The target is a DUF952 domain-containing protein from Balneolaceae: MQEDLIFHAVSRRKWTRLNKNGQFTPEDFEEEGKIQCAVPDKLQEYLNTHFKDRKNLILLVIDVSRLATNIRKSKENGYIYLKDPINIDAILDKIRIDSNEKGEFDLSVKSFT

The starting design is a 67-residue minibinder: MDFRERFRQKLRELFEEYPKPEDITLEPVRELLKRLMPDSPYFSPATVEVMKNIVIRRWRRFYRERQ

Predicted starting complex, target first:
Amino acid sequence: MQEDLIFHAVSRRKWTRLNKNGQFTPEDFEEEGKIQCAVPDKLQEYLNTHFKDRKNLILLVIDVSRLATNIRKSKENGYIYLKDPINIDAILDKIRIDSNEKGEFDLSVKSFT
Amino acid sequence: MDFRERFRQKLRELFEEYPKPEDITLEPVRELLKRLMPDSPYFSPATVEVMKNIVIRRWRRFYRERQ
């Protein structure tokens, strides 16, 4: 399996606080030992399952070839995860996203208007 | 130039070539990705679709800032 881009969502406040020294370490990383990321065709499901009703998130767009660690696939649920913090120079873009009135995310062009 | 800045430069070039967002289809986006990430020789349809949505979101921000 080859994934060129993967995605990770985080609140804007936590991004600001936890991106330092050239890397981003999600708040629960020390407890979980892993960072959950979404592949492109699971991105909508990832957001709607884990971030329902959330506002003021940023979506990190990550180039896998630039990551300092390898991506891994969970045998339990098939999600992609990382075992190390995300190096900032692998991030292509940071997109502000918010859930809609139903608490869901729709990343199609219509929802971005 | 860092990676994010290279993406922004590619976006500016794309928006100058395609000033109407309806003309930014999957193929221009795929070509942008190939130039931006030459070590990644192919992108899945799902990747290009997600990136097209992100590019259109950036198009709207780009033109709003120029008004």

The site centers on the target's strands, where L5, F7, V61, L92 and I95 offer hydrophobic surface among charged residues such as D63, R66, D93 and K94. Binder helices 1 and 2 meet at target L92, while helix 3 runs from target P40 toward the loop carrying V109. All structures and outcomes here are computed predictions, unverified by measurement.

## Trial 1: position 46

For A46->K, the predicted binding outlook is negative. On helix 3, lysine meets target P40 and D41 as alanine does, but binder S40 loses target D4 and binder V50 loses target L43. The longer side chain may unsettle its neighbors despite its complementary charge.

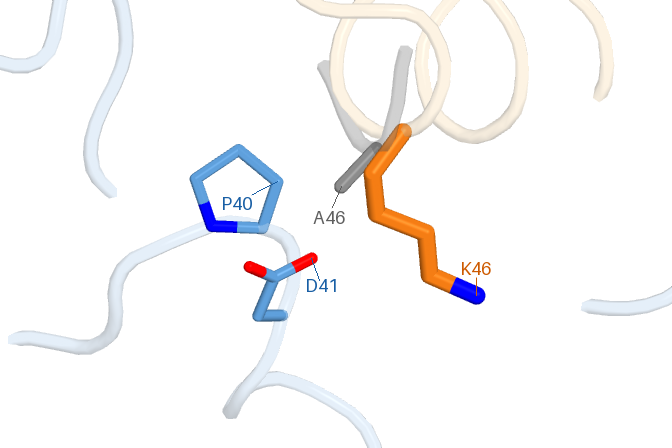
A46->K beside target P40 and D41, with the old side chain gray, the new one orange and target residues blue. Dashes in these pictures mark polar contacts in a single prediction; the description keeps to bonds found in a majority of the models.

## Trial 2: positions 43 and 60

With F43->E and R60->E, the modelled strength of binding shrinks. Loop position 43 gives up its contact with target D4, plausibly through repulsion between acids. On helix 3, position 60 merely grazes target V109 instead of F112. Either edit could be responsible.

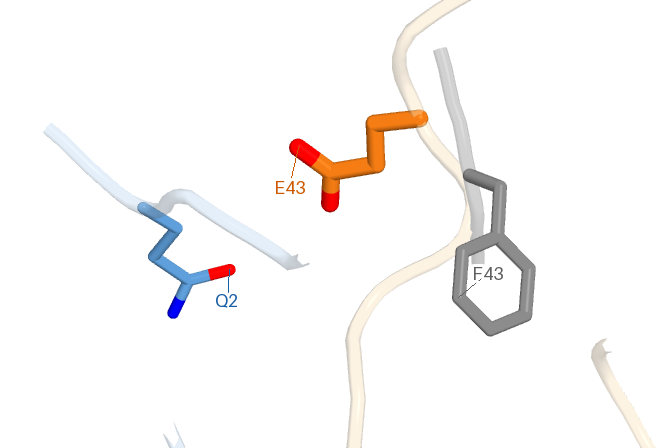
F43->E with target Q2, the old binder laid onto the new pose.

## Trial 3: positions 6, 40 and 51

My read on R6->E, S40->N and M51->D is a large predicted loss in affinity. Originally, these helix 1, loop and helix 3 residues lie by target R66, D4 and L5, respectively. The variant cannot be placed reliably. I suspect aspartate against hydrophobic surface, though that edit is not isolated.

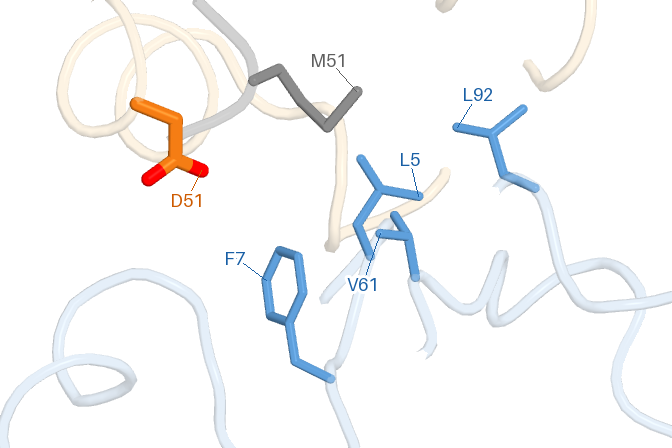
M51->D, laid onto the earlier pose, with target L5, F7, V61 and L92.

## Trial 4: position 51

According to the prediction, M51->F binds worse than the running best. The ring keeps target L5 and reaches L92, but binder L36 loses that same L92 and binder F3 loses target I91. Despite gains elsewhere, including a hydrogen bond to target D4, the ring may crowd its neighbors.

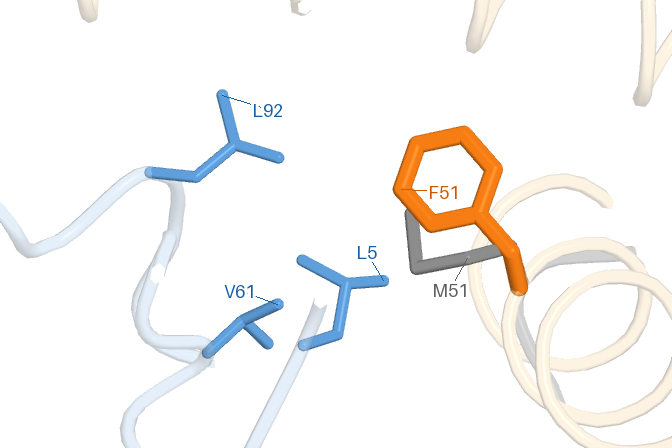
M51->F with target L5, V61 and L92.

## Trial 5: positions 7 and 60

The binder with F7->L and R60->L is a weaker predicted hit than the running best. Position 60 settles against target F112, but position 7 on helix 1 loses target L92 and keeps only D93. Binder F3 and R4 also shed contacts, suggesting that the ring helps seat this helix.

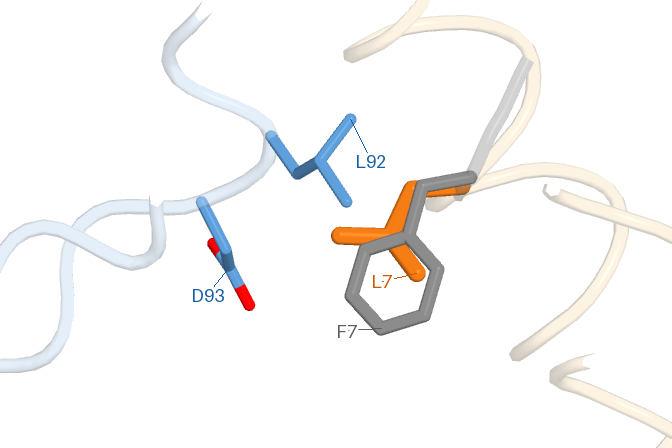
Binder F7->L with target L92 and D93.

## Trial 6: position 54

In the modelled complex, I54->T binds far less favorably than the running best. This helix 3 isoleucine rests on target I95, whereas threonine finds no stable partner. The binder shifts, and its F7 and L36 leave target L92. A smaller, polar residue apparently cannot hold this hydrophobic patch.

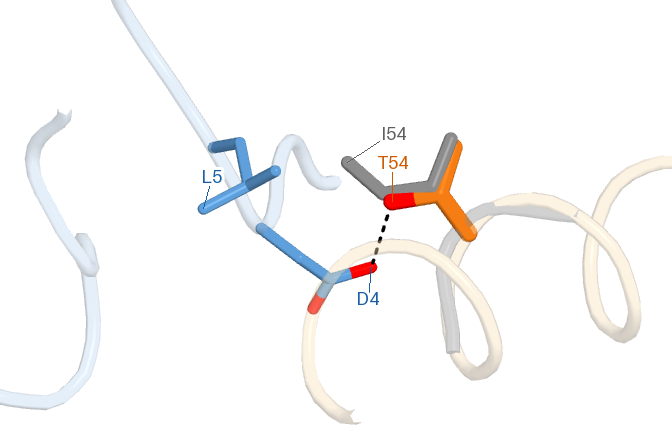
I54->T with target D4 and L5, the old binder laid onto the new pose.

## Trial 7: positions 3, 40 and 50

For F3->W, S40->L and V50->I, the computed outlook is strongly negative. Beforehand, binder F3 on helix 1 lies against target D63, R66, I91 and L92, S40 against target D4, and V50 on helix 3 against target F7, P40 and L43. Every edit adds bulk, but without a trustworthy pose, crowding remains a guess.

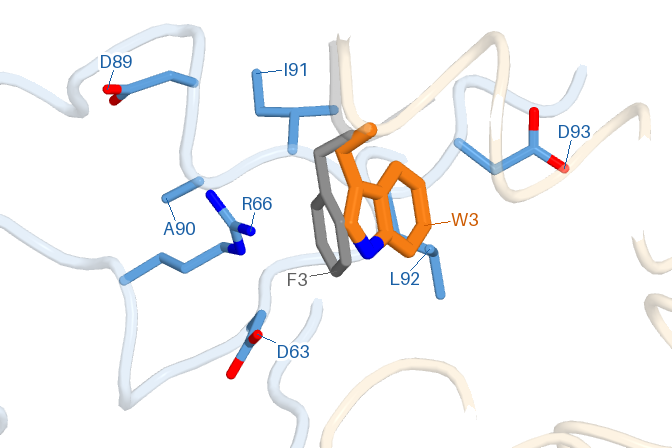
F3->W, laid onto the earlier pose, with target D63, R66 and D89 through D93.

## Trial 8: positions 50 and 57

With V50->P and R57->E, predicted binding strength falls sharply, and no dependable pose emerges. Proline could distort helix 3. Glutamate replaces an arginine that touches target I95 and hydrogen-bonds to the R96 backbone, so both edits are plausible causes.

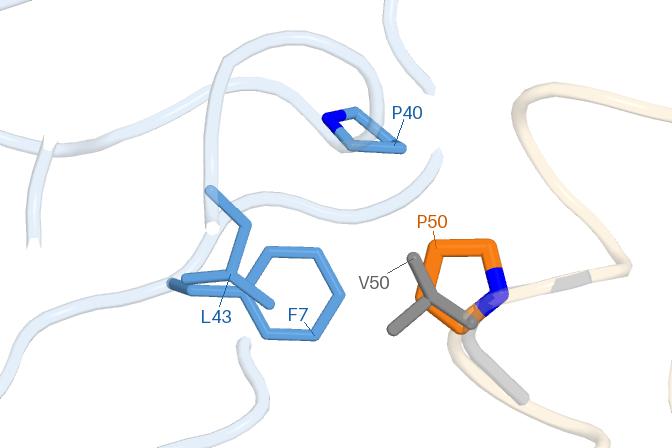
V50->P, laid onto the earlier pose, with target F7, P40 and L43.

## Trial 9: position 36

I read L36->R as a large loss in expected affinity. The helix 2 leucine leans on target L92, while arginine holds no lasting contact, and helix 1 rearranges its contacts too. A charged group seems a poor cover for this nonpolar spot.

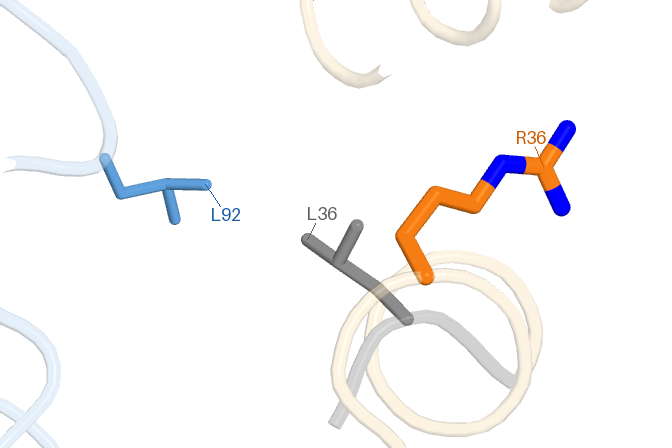
L36->R with target L92.

## Trial 10: position 3

The prediction has F3->L binding better than the running best, so it is carried forward. Leucine retains target D63, R66 and L92 while releasing I91, and binder P21 now reaches target F112. Perhaps the smaller hydrophobe lets the whole binder settle more comfortably.

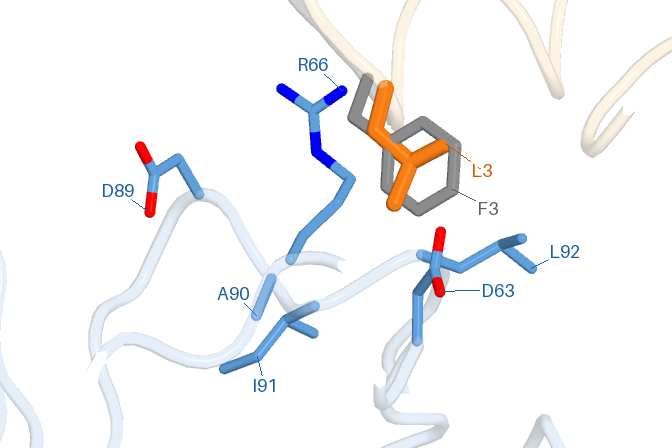
F3->L with target D63, R66 and D89 through L92.

## Trial 11: positions 4 and 56

The binder with R4->S and I56->A is a comparable predicted hit, leaving the running best unchanged. On helix 1, serine removes a positive charge near target K94 but only brushes I91 and L92. On helix 3, alanine keeps target F112 and loses V109. Reduced repulsion may offset reduced packing.

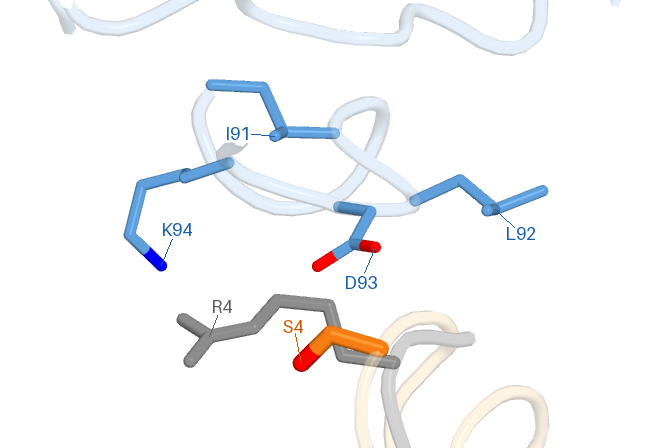
R4->S with target I91, L92, D93 and K94.

## Trial 12: positions 53 and 57

In the computed complex, N53->F with R57->Q binds more favorably and becomes the running best. Phenylalanine trades hydrogen bonds to the backbone of target L107 and V109 for nonpolar contact with those residues, which plausibly suits them. Position 57 is marginal before and after, while its helix 3 neighbor R58 gains target I95. The credit cannot be divided.

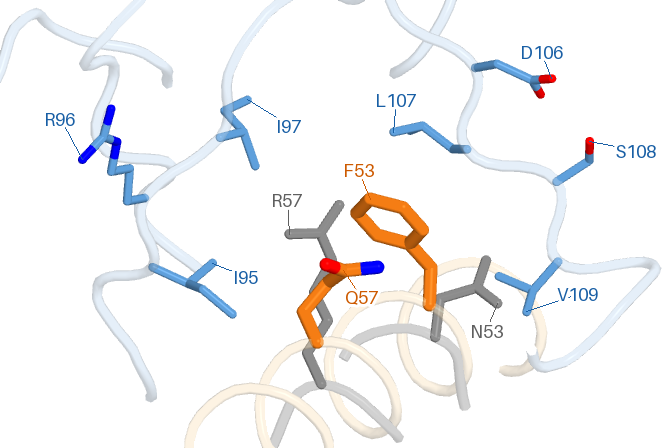
N53->F and R57->Q with target I95 through I97 and D106 through V109.

## Trial 13: position 6

For R6->G, the predicted outlook is neutral, and the edit is not kept. Glycine removes a like charge near target R66 and makes no steady contact, while binder R4 loses target I91. Any electrostatic relief may be spent on a more flexible helix 1.

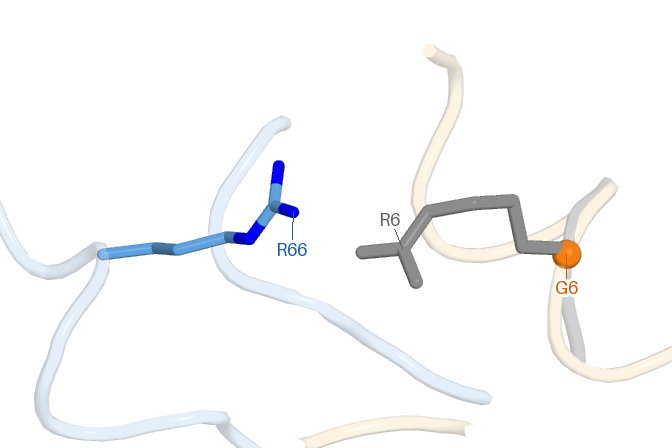
R6->G with target R66.

## Trial 14: positions 4, 52 and 65

With R4->S, K52->H and E65->A, modelled binding strength grows, and all three are carried forward. Serine again removes the charge near target K94. On helix 3, histidine sits against target V109, which lysine only skims, and position 65 stays off the interface. Binder M51 also gains target V61. No edit is isolated.

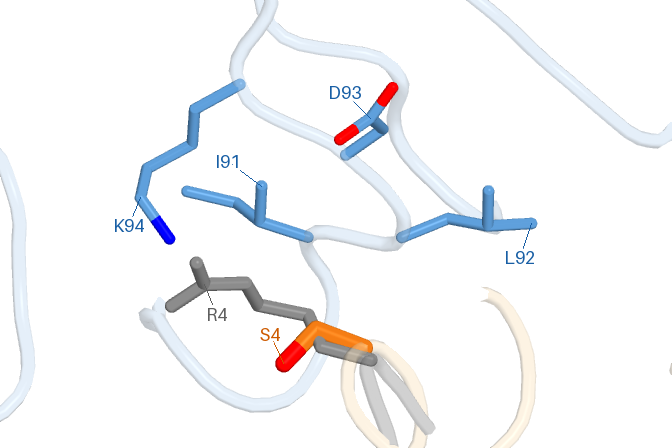
R4->S beside target I91 through K94.

## Trial 15: positions 46 and 54

My read on A46->S with I54->V is a predicted loss in affinity. Serine preserves contact with target P40 and D41, and valine engages target I95, which isoleucine only grazes in the running best. Other contacts are gained too, so the contacts do not explain this result.

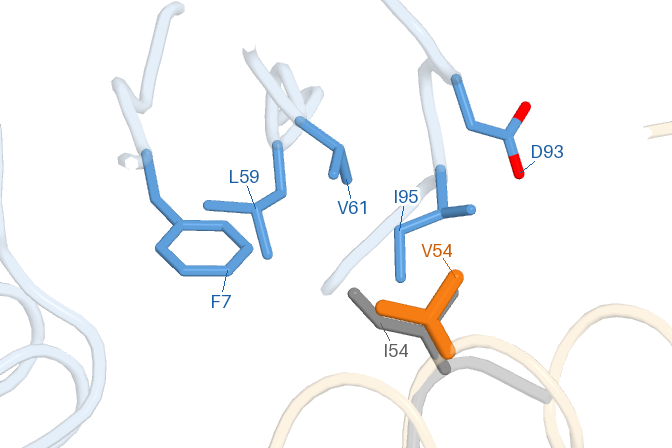
I54->V with target F7, L59, V61, D93 and I95.

## Trial 16: positions 43, 51 and 54

The variant with F43->Y, M51->F and I54->V is predicted to bind far worse than the running best. Position 43 still only brushes target D4, position 51 exchanges target V61 for L92, and valine meets target V61 and I95. Given trial 4, the ring at 51 probably contributes, but the size of the loss is unexplained.

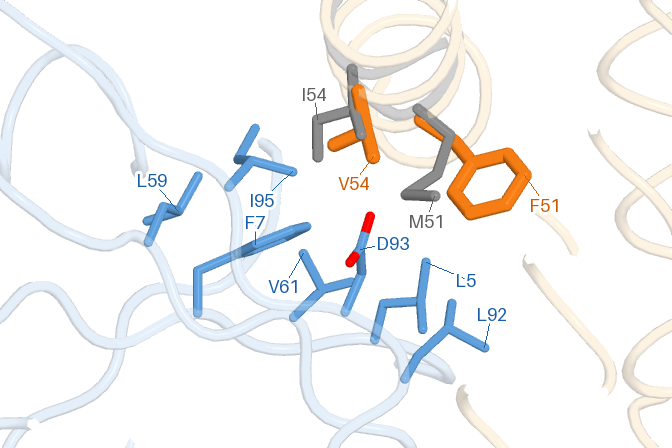
I54->V and M51->F with target L5, F7, L59, V61, L92, D93 and I95.

## Trial 17: positions 22 and 58

The binder with E22->D and R58->Q is a weaker predicted hit than the running best. Loop position 22, already against target F112, adds hydrogen bonds to target S111 and the nearby backbone. Glutamine, however, reduces the salt bridge with target D93 to a hydrogen bond and loses the K94 backbone, which probably costs more.

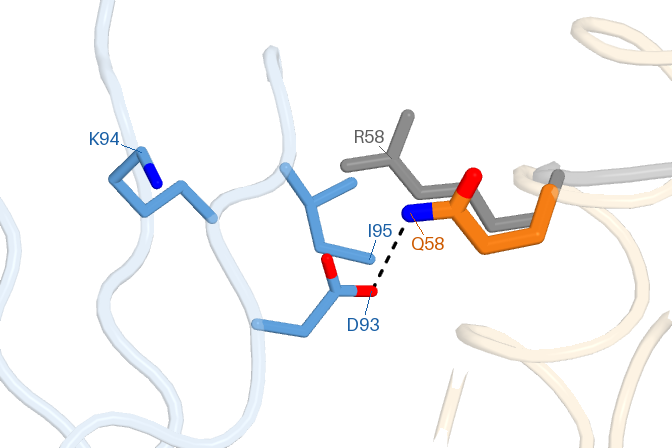
R58->Q with target D93, K94 and I95.

## What the target wants

The overall best design comes from trial 14: MDLSERFRQKLRELFEEYPKPEDITLEPVRELLKRLMPDSPYFSPATVEVMHFIVIQRWRRFYRARQ

It carries F3->L, R4->S, K52->H, N53->F, R57->Q and E65->A. It is predicted to bind far better than the start, with a confidently modelled interface.

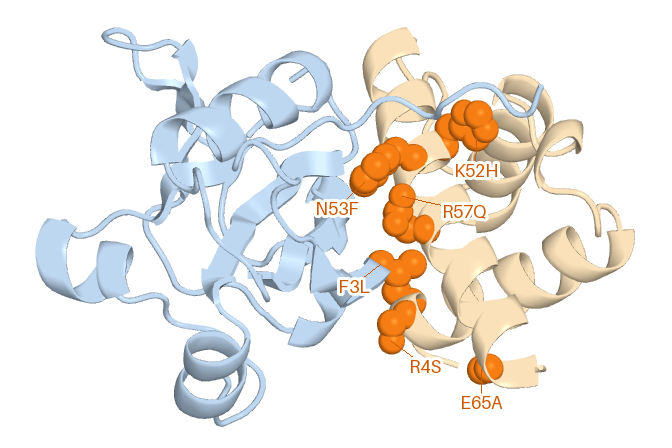
The final complex, target pale blue and binder pale orange, with side chains that differ from the start as orange spheres.

The predictions favor well-fitted hydrophobic cover over the target's strands. Binder L3, F7 and L36 surround target L92, with leucine preferred to phenylalanine at 3. Along helix 3, they favor keeping a small A46, a compact V50, a flexible M51 and a nonpolar I54. Arginine at 58 appears to anchor the binder at target D93. Binder H52 and F53 seem to suit target V109 and L107, and neutral residues fit at binder 4 and 57, although these preferences rest on combined edits.

The clearest things to avoid are arginine at 36, threonine at 54, lysine at 46 and phenylalanine at 51. Combined edits also caution against an acid at 51, proline within helix 3, and enlarging several interface side chains at once.